Design review of a nanobody against a Campylobacter helveticus PemK/MazF toxin

The site on this type II toxin-antitoxin system PemK/MazF family toxin from Campylobacter helveticus poses a mixed chemical problem. Its mostly helical surface sets aromatic and aliphatic side chains beside charged glutamates, so a binder has to cover nonpolar patches while finding partners for the polar groups it shields from water. All structures and binding effects described here come from computational prediction, not laboratory measurement.

Target sequence: MSLNYNAIKQGDIWSIDFEPQVGEEITKVRPAVVIDIDDVGFRGVRMIVPITSWQKEFARYEWLLKLDDYKALGLNNLSCVNCHQVKSFSIQRFRKKIGELDFETLMQIHEKIVCMFHYDYSLIYEKL

Starting nanobody sequence: QVQLQESGGGLVQPGGSLRLSCAASGRNFRIIPGSWFRQAPGKEREFVAVALKFTEKTFYADSVQGRFTVSRDDAKNTVYLQMNSLKPEDTAVYYCAILVIIDGKTLKDYWGQGTQVTVSS

This is the structural model for those sequences.
């Protein structure tokens, strides 16, 4: 069954097939957050960050975002977003929509990703 | 609608200090980044400093690194700029700029009217 690219929205959580993989990449069907805007120009590919189970040792890693409200998000256990593991995947890997993040949580993911670059923050404002 | 009130500017001698404040008011909003810009007469507006909400990181223009400290008090919806070791080249109108989430879903930026800082003997 072909997945329509219009069914996938920024902030959605989908179960995604990560196989085949290389090295430390996630190797199974796992949940992930869609982080790119809905119309980048190449509609068959989306940018995602994976969701994994939370462990308390992870609190020291600033690129991980804990999801305390995991049940409302459709997740089975206390989880976190790995903002360092950005991937560009074909929509053909997408299996099932699990839930969606609120806008503020999505903004937090974006800020963590941008903090991994030397972004010029003066560019976020409209000119006077 | 969010409104900004800047304060703390003035005249100071070289080597002195000033603390600028930018208080935001309105309904059901949160400040995401809070920033300071400045503009000297005849020059383009330039970035000074930013305080991020979620990572709590701060960033500074090279010209003020080590002398200025940006901070925020989210309970008061206020962004601050502590300016130490002031130099004549710091003379400018200082503007607060914030990007806010309104009602948990709308992003909008707001700019203050500016406060004059003058550093001279």
């Amino acid at each position: 069954m072909s997945l329509n690219y219009n069914a996938i929205k920024q902030g959605d959580i989908w179960s995604i097939d990560f196989e085949p993989q290389v090295g430390e990449e996630i190797t199974k069907v796992r949940p992930a957050v869609v982080i790119d805007i809905d119309d980048v120009g190449f509609r068959g590919v989306r940018m995602i960050v994976p969701i994994t189970s939370w462990q308390k040792e992870f609190a020291r890693y600033e690129w991980l975002l804990k999801l305390d409200d995991y049940k409302a998000l459709g997740l089975n256990n206390l989880s976190c977003v790995n903002c360092h593991q950005v991937k560009s995947f074909s929509i053909q890997r997408f299996r099932k929509k699990i839930g969606e993040l609120d806008f503020e949580t999505l903004m937090q993911i974006h800020e963590k990703i941008v903090c991994m670059f030397h972004y010029d923050y003066s560019l976020i404002y409209e000119k006077l | 609608q969010v409104q900004l009130q800047e304060s703390g500017g003035g005249l100071v001698q070289p080597g002195g200090s000033l603390r600028l404040s930018c208080a935001a008011s309105g309904r059901n909003f949160r400040i995401i980044p809070g920033s300071w810009f400045r503009q000297a007469p005849g020059k383009e507006r330039e970035f000074v400093a930013v305080a991020l909400k979620f990572t709590e990181k701060t960033f500074y223009a090279d010209s003020v690194q080590g002398r200025f400290t940006v901070s925020r008090d989210d309970a008061k919806n206020t962004v601050y700029l502590q300016m130490n070791s002031l130099k004549p080249e710091d003379t400018a109108v200082y503007y607060c700029a914030i990007l806010v989430i309104i009602d948990g879903k709308t992003l909008k930026d707001y700019w203050g009217q500016g406060t004059q800082v003058t550093v001279s003997s």

Numbering runs sequentially along each chain and follows no antibody scheme. At the start, the nanobody's CDR2 lies against target Glu111 and Tyr121, while CDR1, CDR3 and the framework surround target Tyr125. CDR1 and CDR3 also reach the patch around target Phe103 and Glu104. Each design is made from and compared with the template, the best design so far, which is initially the starting sequence.

With Phe54→Trp in CDR2, computed binding goes down. The phenylalanine rests against target Glu104, Met107, Gln108 and Glu111, with a backbone hydrogen bond to Glu111, whereas the tryptophan variant cannot be placed reliably. The larger ring may not fit this stretch of helix.

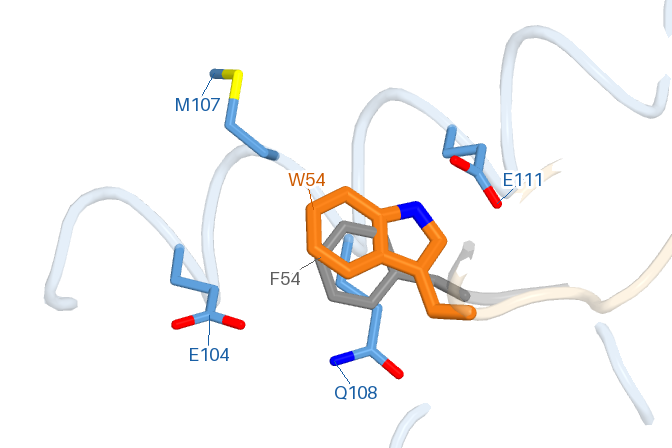
Phe54→Trp is overlaid on the template's pose, with the old side chain gray, the new one orange, and target Glu104, Met107, Gln108 and Glu111 blue. Throughout, dashed lines are the polar contacts of just the one model drawn; the text counts only contacts that most of the models share.

Lys108→Arg in CDR3 leaves predicted affinity about the same. Neither side chain keeps a lasting contact with the target, and the positive charge is preserved, so the template stays as it is.

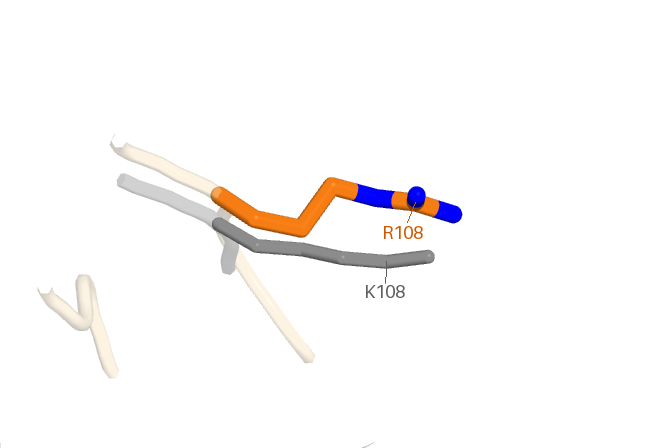
Lys108→Arg is shown with no target residue near enough to draw.

Arg30→Lys in CDR1 is predicted to bind more tightly. Arginine forms a salt bridge with target Glu104, and lysine keeps that pairing while also packing against the glutamate. Its shorter, slimmer side chain may settle more closely there. This design becomes the template.

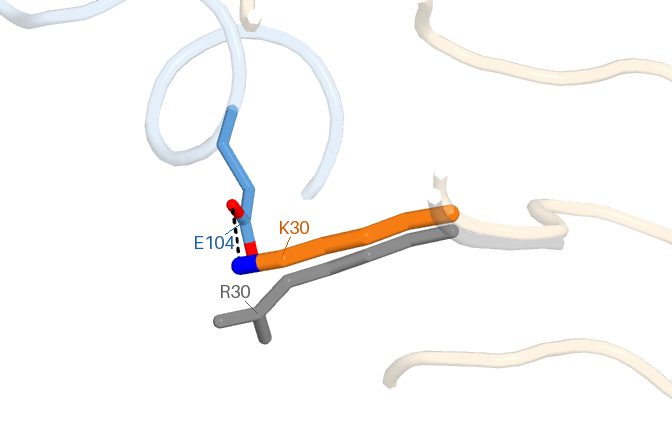
Arg30→Lys is shown beside target Glu104.

With Phe54→Trp/Leu99→Glu, in CDR2 and CDR3, the modelled interface deteriorates sharply. In the template, Phe54 lies along the target helix from Glu104 to Glu111 and Leu99 touches target Ile124, but the variant has no dependable pose. The loss exceeds that seen earlier with Trp54 alone, which suggests an added cost from placing a charge beside a nonpolar residue, though Glu99 is not tested separately.

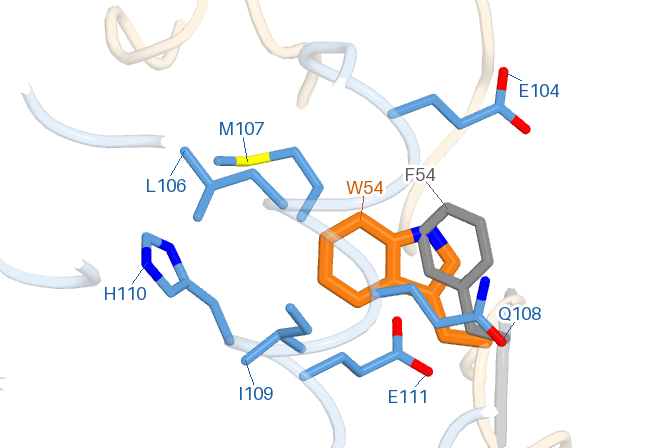
Phe54→Trp is overlaid on the template's pose, near target residues including Glu104, Met107, Gln108 and Glu111.

Computed binding holds roughly level with Ile32→Gly/Ser35→Gly in CDR1. Ile32 only grazes target Glu111, and Gly32 has no stable contact. Ser35 packs against and hydrogen-bonds to target Tyr125, while Gly35 makes a backbone hydrogen bond to it. Elsewhere, binder Phe47, Leu99 and Ile101 gain contact with target Ser122, Tyr125 and Phe103 respectively, and binder Asp109 loses its packing against Tyr125. These changes may offset one another, and neither mutation is kept.

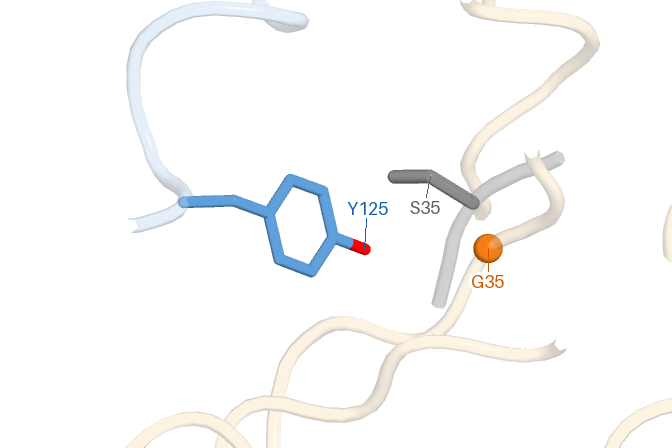
Ser35→Gly is shown beside target Tyr125.

For Ile98→Lys in CDR3, predicted affinity decreases greatly. Isoleucine makes only glancing contact with target Tyr125, and the lysine variant yields no trustworthy complex. So faint a contact does not explain the loss; the isoleucine may instead support the base of the loop.

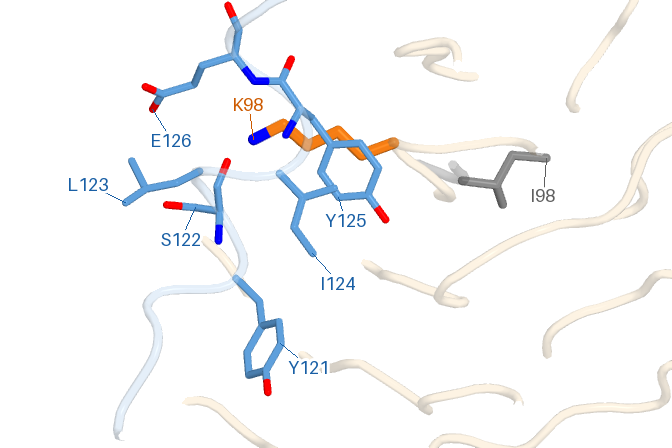
Ile98→Lys is overlaid on the template's pose, beside target Tyr121 through Glu126.

Pro33→His in CDR1 makes little difference to computed binding. Proline touches target Ile124, whereas histidine lies against target Tyr121 and Tyr125 and hydrogen-bonds to the latter. Binder Phe47 replaces Phe37 against target Ser122, and binder Ile101 reaches target Phe103, but Tyr125 loses its backbone hydrogen bond with binder Ala97 and its packing with binder Asp109. The exchange appears even, and the template keeps proline.

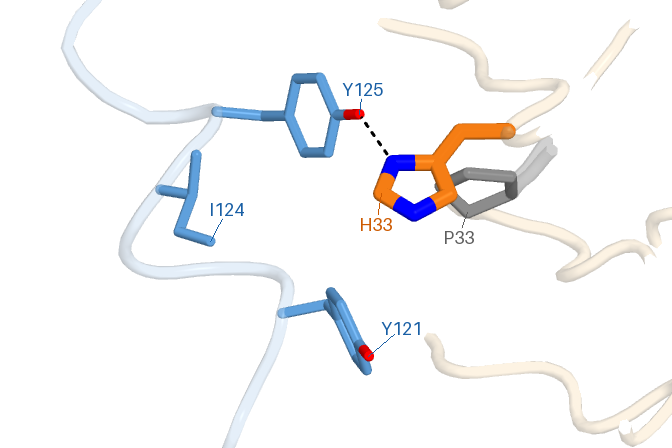
Pro33→His is shown with target Tyr121, Ile124 and Tyr125.

The CDR1 design Ser35→Ile is predicted to bind far more weakly. It removes a small residue that hydrogen-bonds to target Tyr125, and no reliable binding arrangement emerges. Because glycine is tolerated here, at least alongside Gly32, crowding by the branched isoleucine is a likelier cause than loss of the hydroxyl alone.

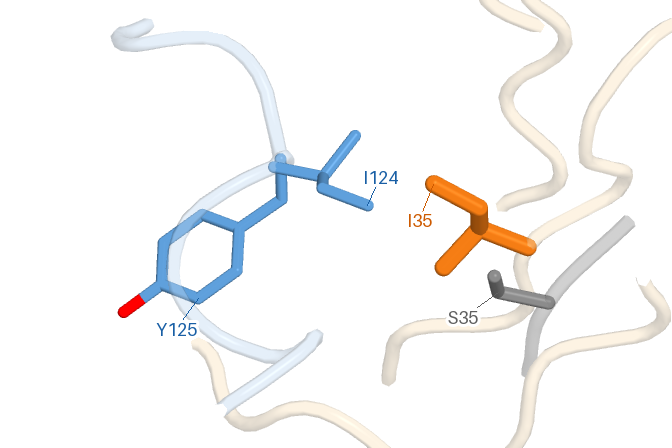
Ser35→Ile is shown with target Ile124 and Tyr125.

With Val50→Phe/Leu107→Val, in CDR2 and CDR3, computed binding goes down steeply. Val50 normally meets target Tyr121 and Leu107 meets target Phe103, while the variant's placement is too uncertain to assign contacts. A ring at position 50 could crowd the tyrosine, or a shorter side chain at 107 could fall short of the phenylalanine, but the effects cannot be separated.

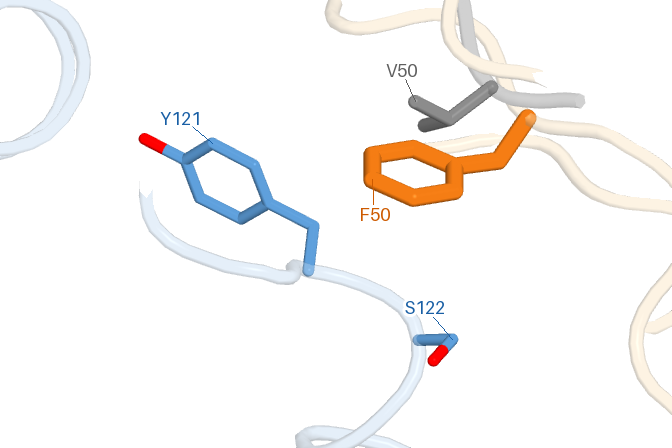
Val50→Phe is shown with target Tyr121 and Ser122.

Gly34→Gln/Leu107→Phe, in CDR1 and CDR3, brings a large decrease in predicted affinity. Gly34 just brushes target Tyr125 and Leu107 rests on target Phe103, and with both replaced the nanobody finds no convincing position. Each mutation adds bulk, which could disturb the fold or the interface, so neither can be singled out.

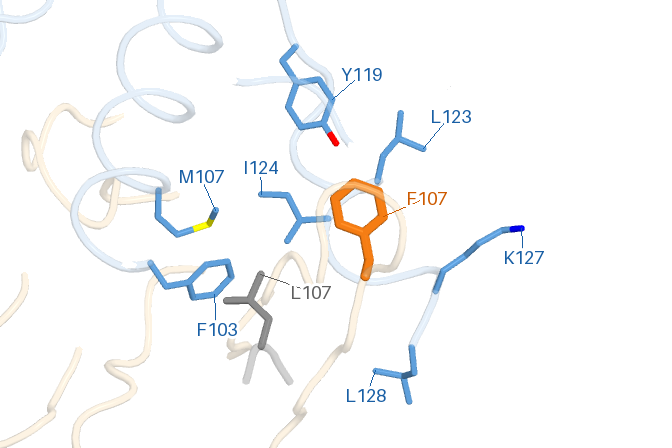
Leu107→Phe is overlaid on the template's pose, near target residues including Phe103, Met107 and Ile124.

On making Leu99→Ala in CDR3, the modelled interface deteriorates. Leucine contacts target Ile124, and the alanine variant cannot be docked with any certainty. A methyl group is probably too short to supply the same nonpolar packing.

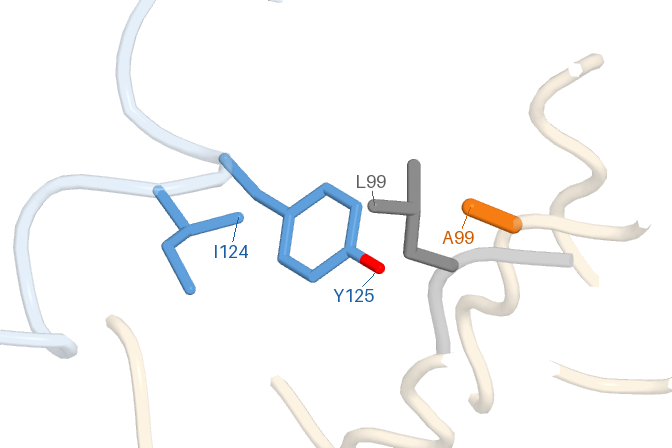
Leu99→Ala is shown with target Ile124 and Tyr125.

With Pro33→Leu/Val50→Ile, in CDR1 and CDR2, predicted affinity increases. Both positions keep their partners, Leu33 against target Ile124 and Ile50 against target Tyr121. Binder Ile101 gains contact with target Phe103 and binder Leu107 with target Met107. Binder Phe47 takes over from Phe37 at target Ser122, and binder Ser35 stops packing against target Tyr125 but retains its hydrogen bond. Modestly larger aliphatic side chains may seat the nanobody better, although the gain belongs to the pair. Both mutations join Lys30 in the template.

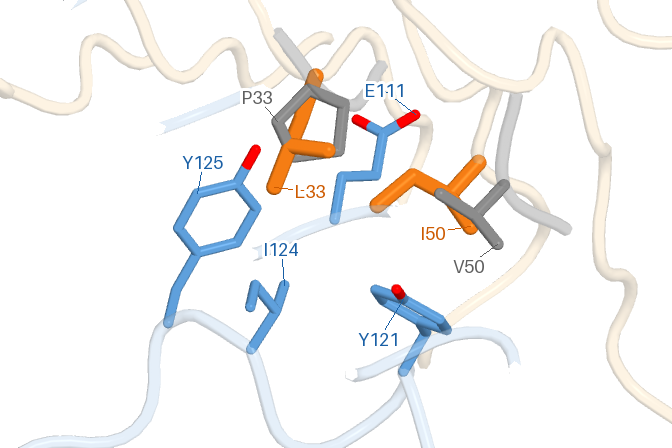
Pro33→Leu/Val50→Ile is shown with target Glu111, Tyr121, Ile124 and Tyr125.

Leu99→Trp in CDR3 is predicted to bind more weakly. In this template leucine lies against target Tyr125, whereas tryptophan touches both Ile124 and Tyr125 and adds hydrogen bonding to the tyrosine. However, binder Leu107 loses target Met107, and binder Asp109 no longer packs against Tyr125. The bulky ring seems to gain its contacts at its neighbours' expense, and with the alanine result this points to a medium-sized side chain here.

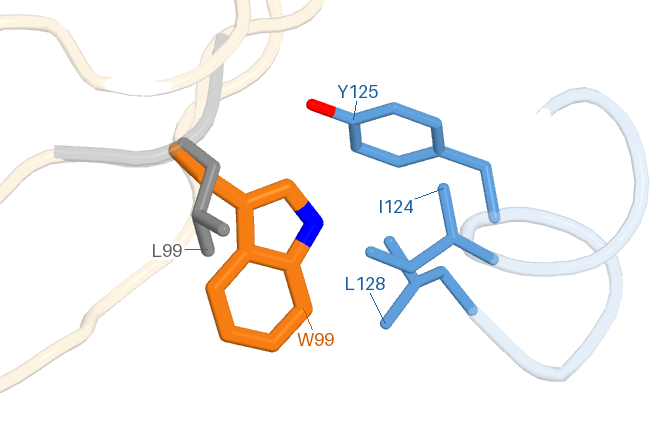
Leu99→Trp is shown with target Ile124, Tyr125 and Leu128.

For Asp109→Asn in CDR3, computed binding goes down. Aspartate touches target Tyr125 and forms a salt bridge with target Lys127. The neutral amide keeps the tyrosine contact and reaches target Leu128, but the salt bridge disappears, as does the contact between binder Leu107 and target Met107. The missing charge is a plausible cause.

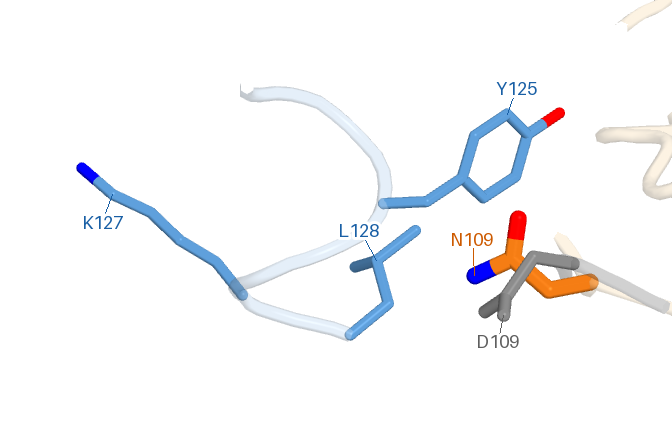
Asp109→Asn is shown with target Tyr125, Lys127 and Leu128.

Thr106→Ile in CDR3 decreases predicted affinity. Threonine skims target Phe103, and isoleucine makes no persistent contact. The contacts say little about why, though a larger side chain may suit the loop less well.

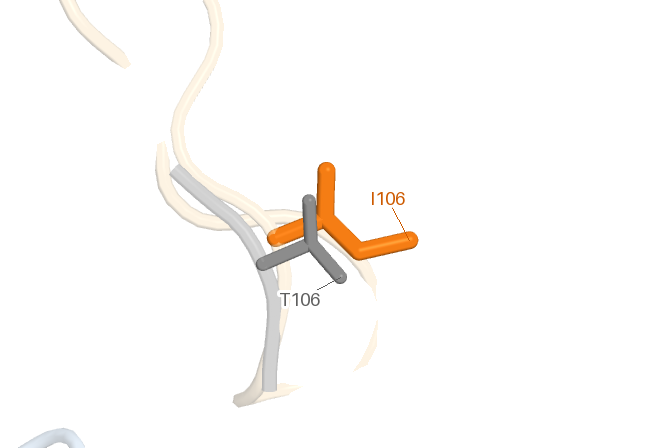
Thr106→Ile is shown with no target residue within drawing range.

With Ile50→Pro/Phe59→Leu in CDR2, the modelled interface deteriorates severely. Both original residues press against target Tyr121, and the variant has no well-defined bound position. Proline could distort the strand and leucine gives up an aromatic surface, so either or both may undermine the packing around that tyrosine.

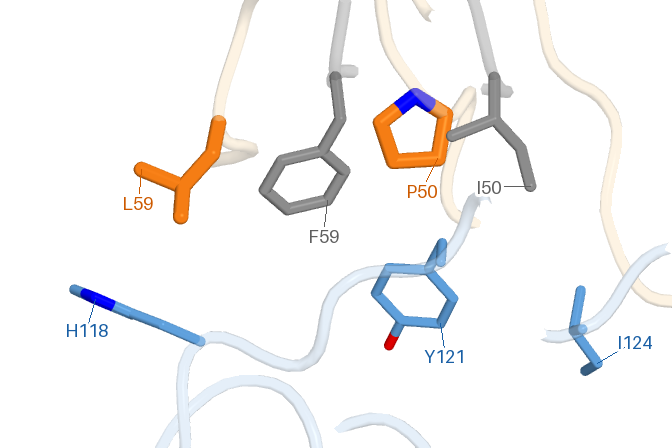
Ile50→Pro/Phe59→Leu is shown with target His118, Tyr121 and Ile124.

For Thr106→Ala in CDR3, computed binding goes up. Alanine, like threonine, only skims target Phe103, so the contacts do not account for the gain. Taken with the isoleucine result, it suggests that the loop prefers a small, unbranched residue here. Ala106 enters the template.

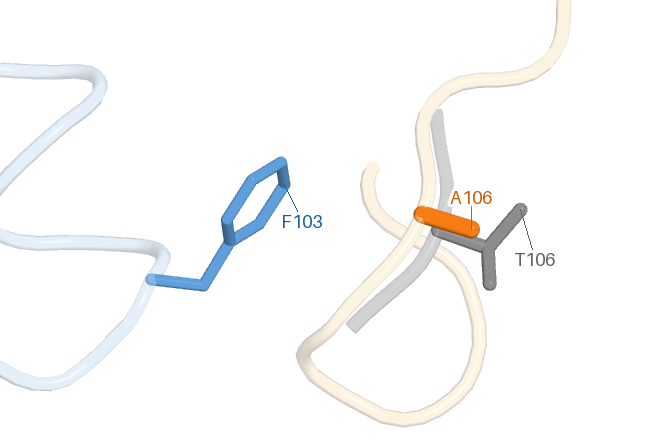
Thr106→Ala is shown beside target Phe103.

Ile101→Leu/Asp109→Asn in CDR3 is predicted to bind much more weakly. Leu101 keeps isoleucine's contacts with target Phe103, Glu104 and Met107, while position 109 shifts from target Tyr125 to Leu128. Binder Ile32 gains contact with target Met107, but binder Ser35 loses its hydrogen bond to Tyr125. A looser hold on that tyrosine may contribute. Asp109 shows no salt bridge in this template, so its value may extend beyond pairing with target Lys127. Asn109 alone costs less on the previous template, but the share due to Leu101 is not isolated.

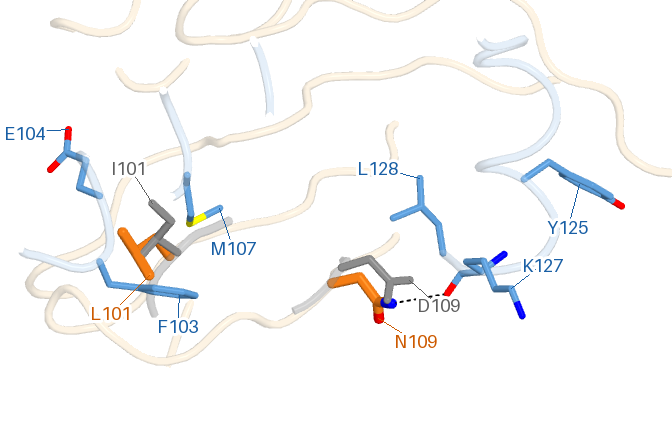
Ile101→Leu/Asp109→Asn is shown with target Phe103, Glu104, Met107, Tyr125, Lys127 and Leu128.

The best design overall carries Arg30→Lys/Pro33→Leu/Val50→Ile/Thr106→Ala. It is predicted to bind far more tightly than the starting nanobody, with moderate confidence in the modelled interface.

Final nanobody sequence: QVQLQESGGGLVQPGGSLRLSCAASGRNFKIILGSWFRQAPGKEREFVAIALKFTEKTFYADSVQGRFTVSRDDAKNTVYLQMNSLKPEDTAVYYCAILVIIDGKALKDYWGQGTQVTVSS

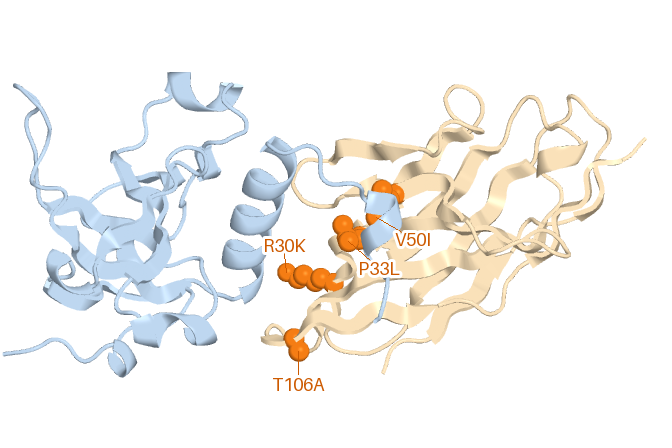
The whole final complex is shown with the target pale blue, the binder pale orange, and side chains that differ from the start as orange spheres.

The predictions favor a binder that fits closely around target Tyr121, Ile124 and Tyr125. Binder Ile50, Leu52 and Phe59 cover Tyr121 and Leu33 meets Ile124, with the aliphatic residues at 33 and 50 favored as a pair. Tyr125 is held by binder Ser35, Phe37, Ala97, Leu99, Asp109 and Trp111, where the preference is for a small residue at 35, a medium nonpolar one at 99 and aspartate over asparagine at 109.

Along the target helix from Phe103 to Cys115, the models favor binder Lys30 against Glu104, phenylalanine over tryptophan at 54, and a small residue at the peripheral position 106. Binder Ile101 and Leu107 supply nonpolar cover for target Phe103 and Met107. Binder Thr55 hydrogen-bonds to target Glu111 and Lys57 pairs with target Glu62, though neither is tested by mutation.

The predictions argue against bulk at binder position 35, tryptophan at 54 or 99, alanine at 99, isoleucine at 106 and lysine at 98. Phenylalanine or proline at 50, glutamate at 99 and the replacements tried at 34, 59, 101 and 107 also warrant caution, although they appear only in paired mutations. Overall, predicted affinity for this site benefits from modest adjustments in size that preserve the surrounding contacts.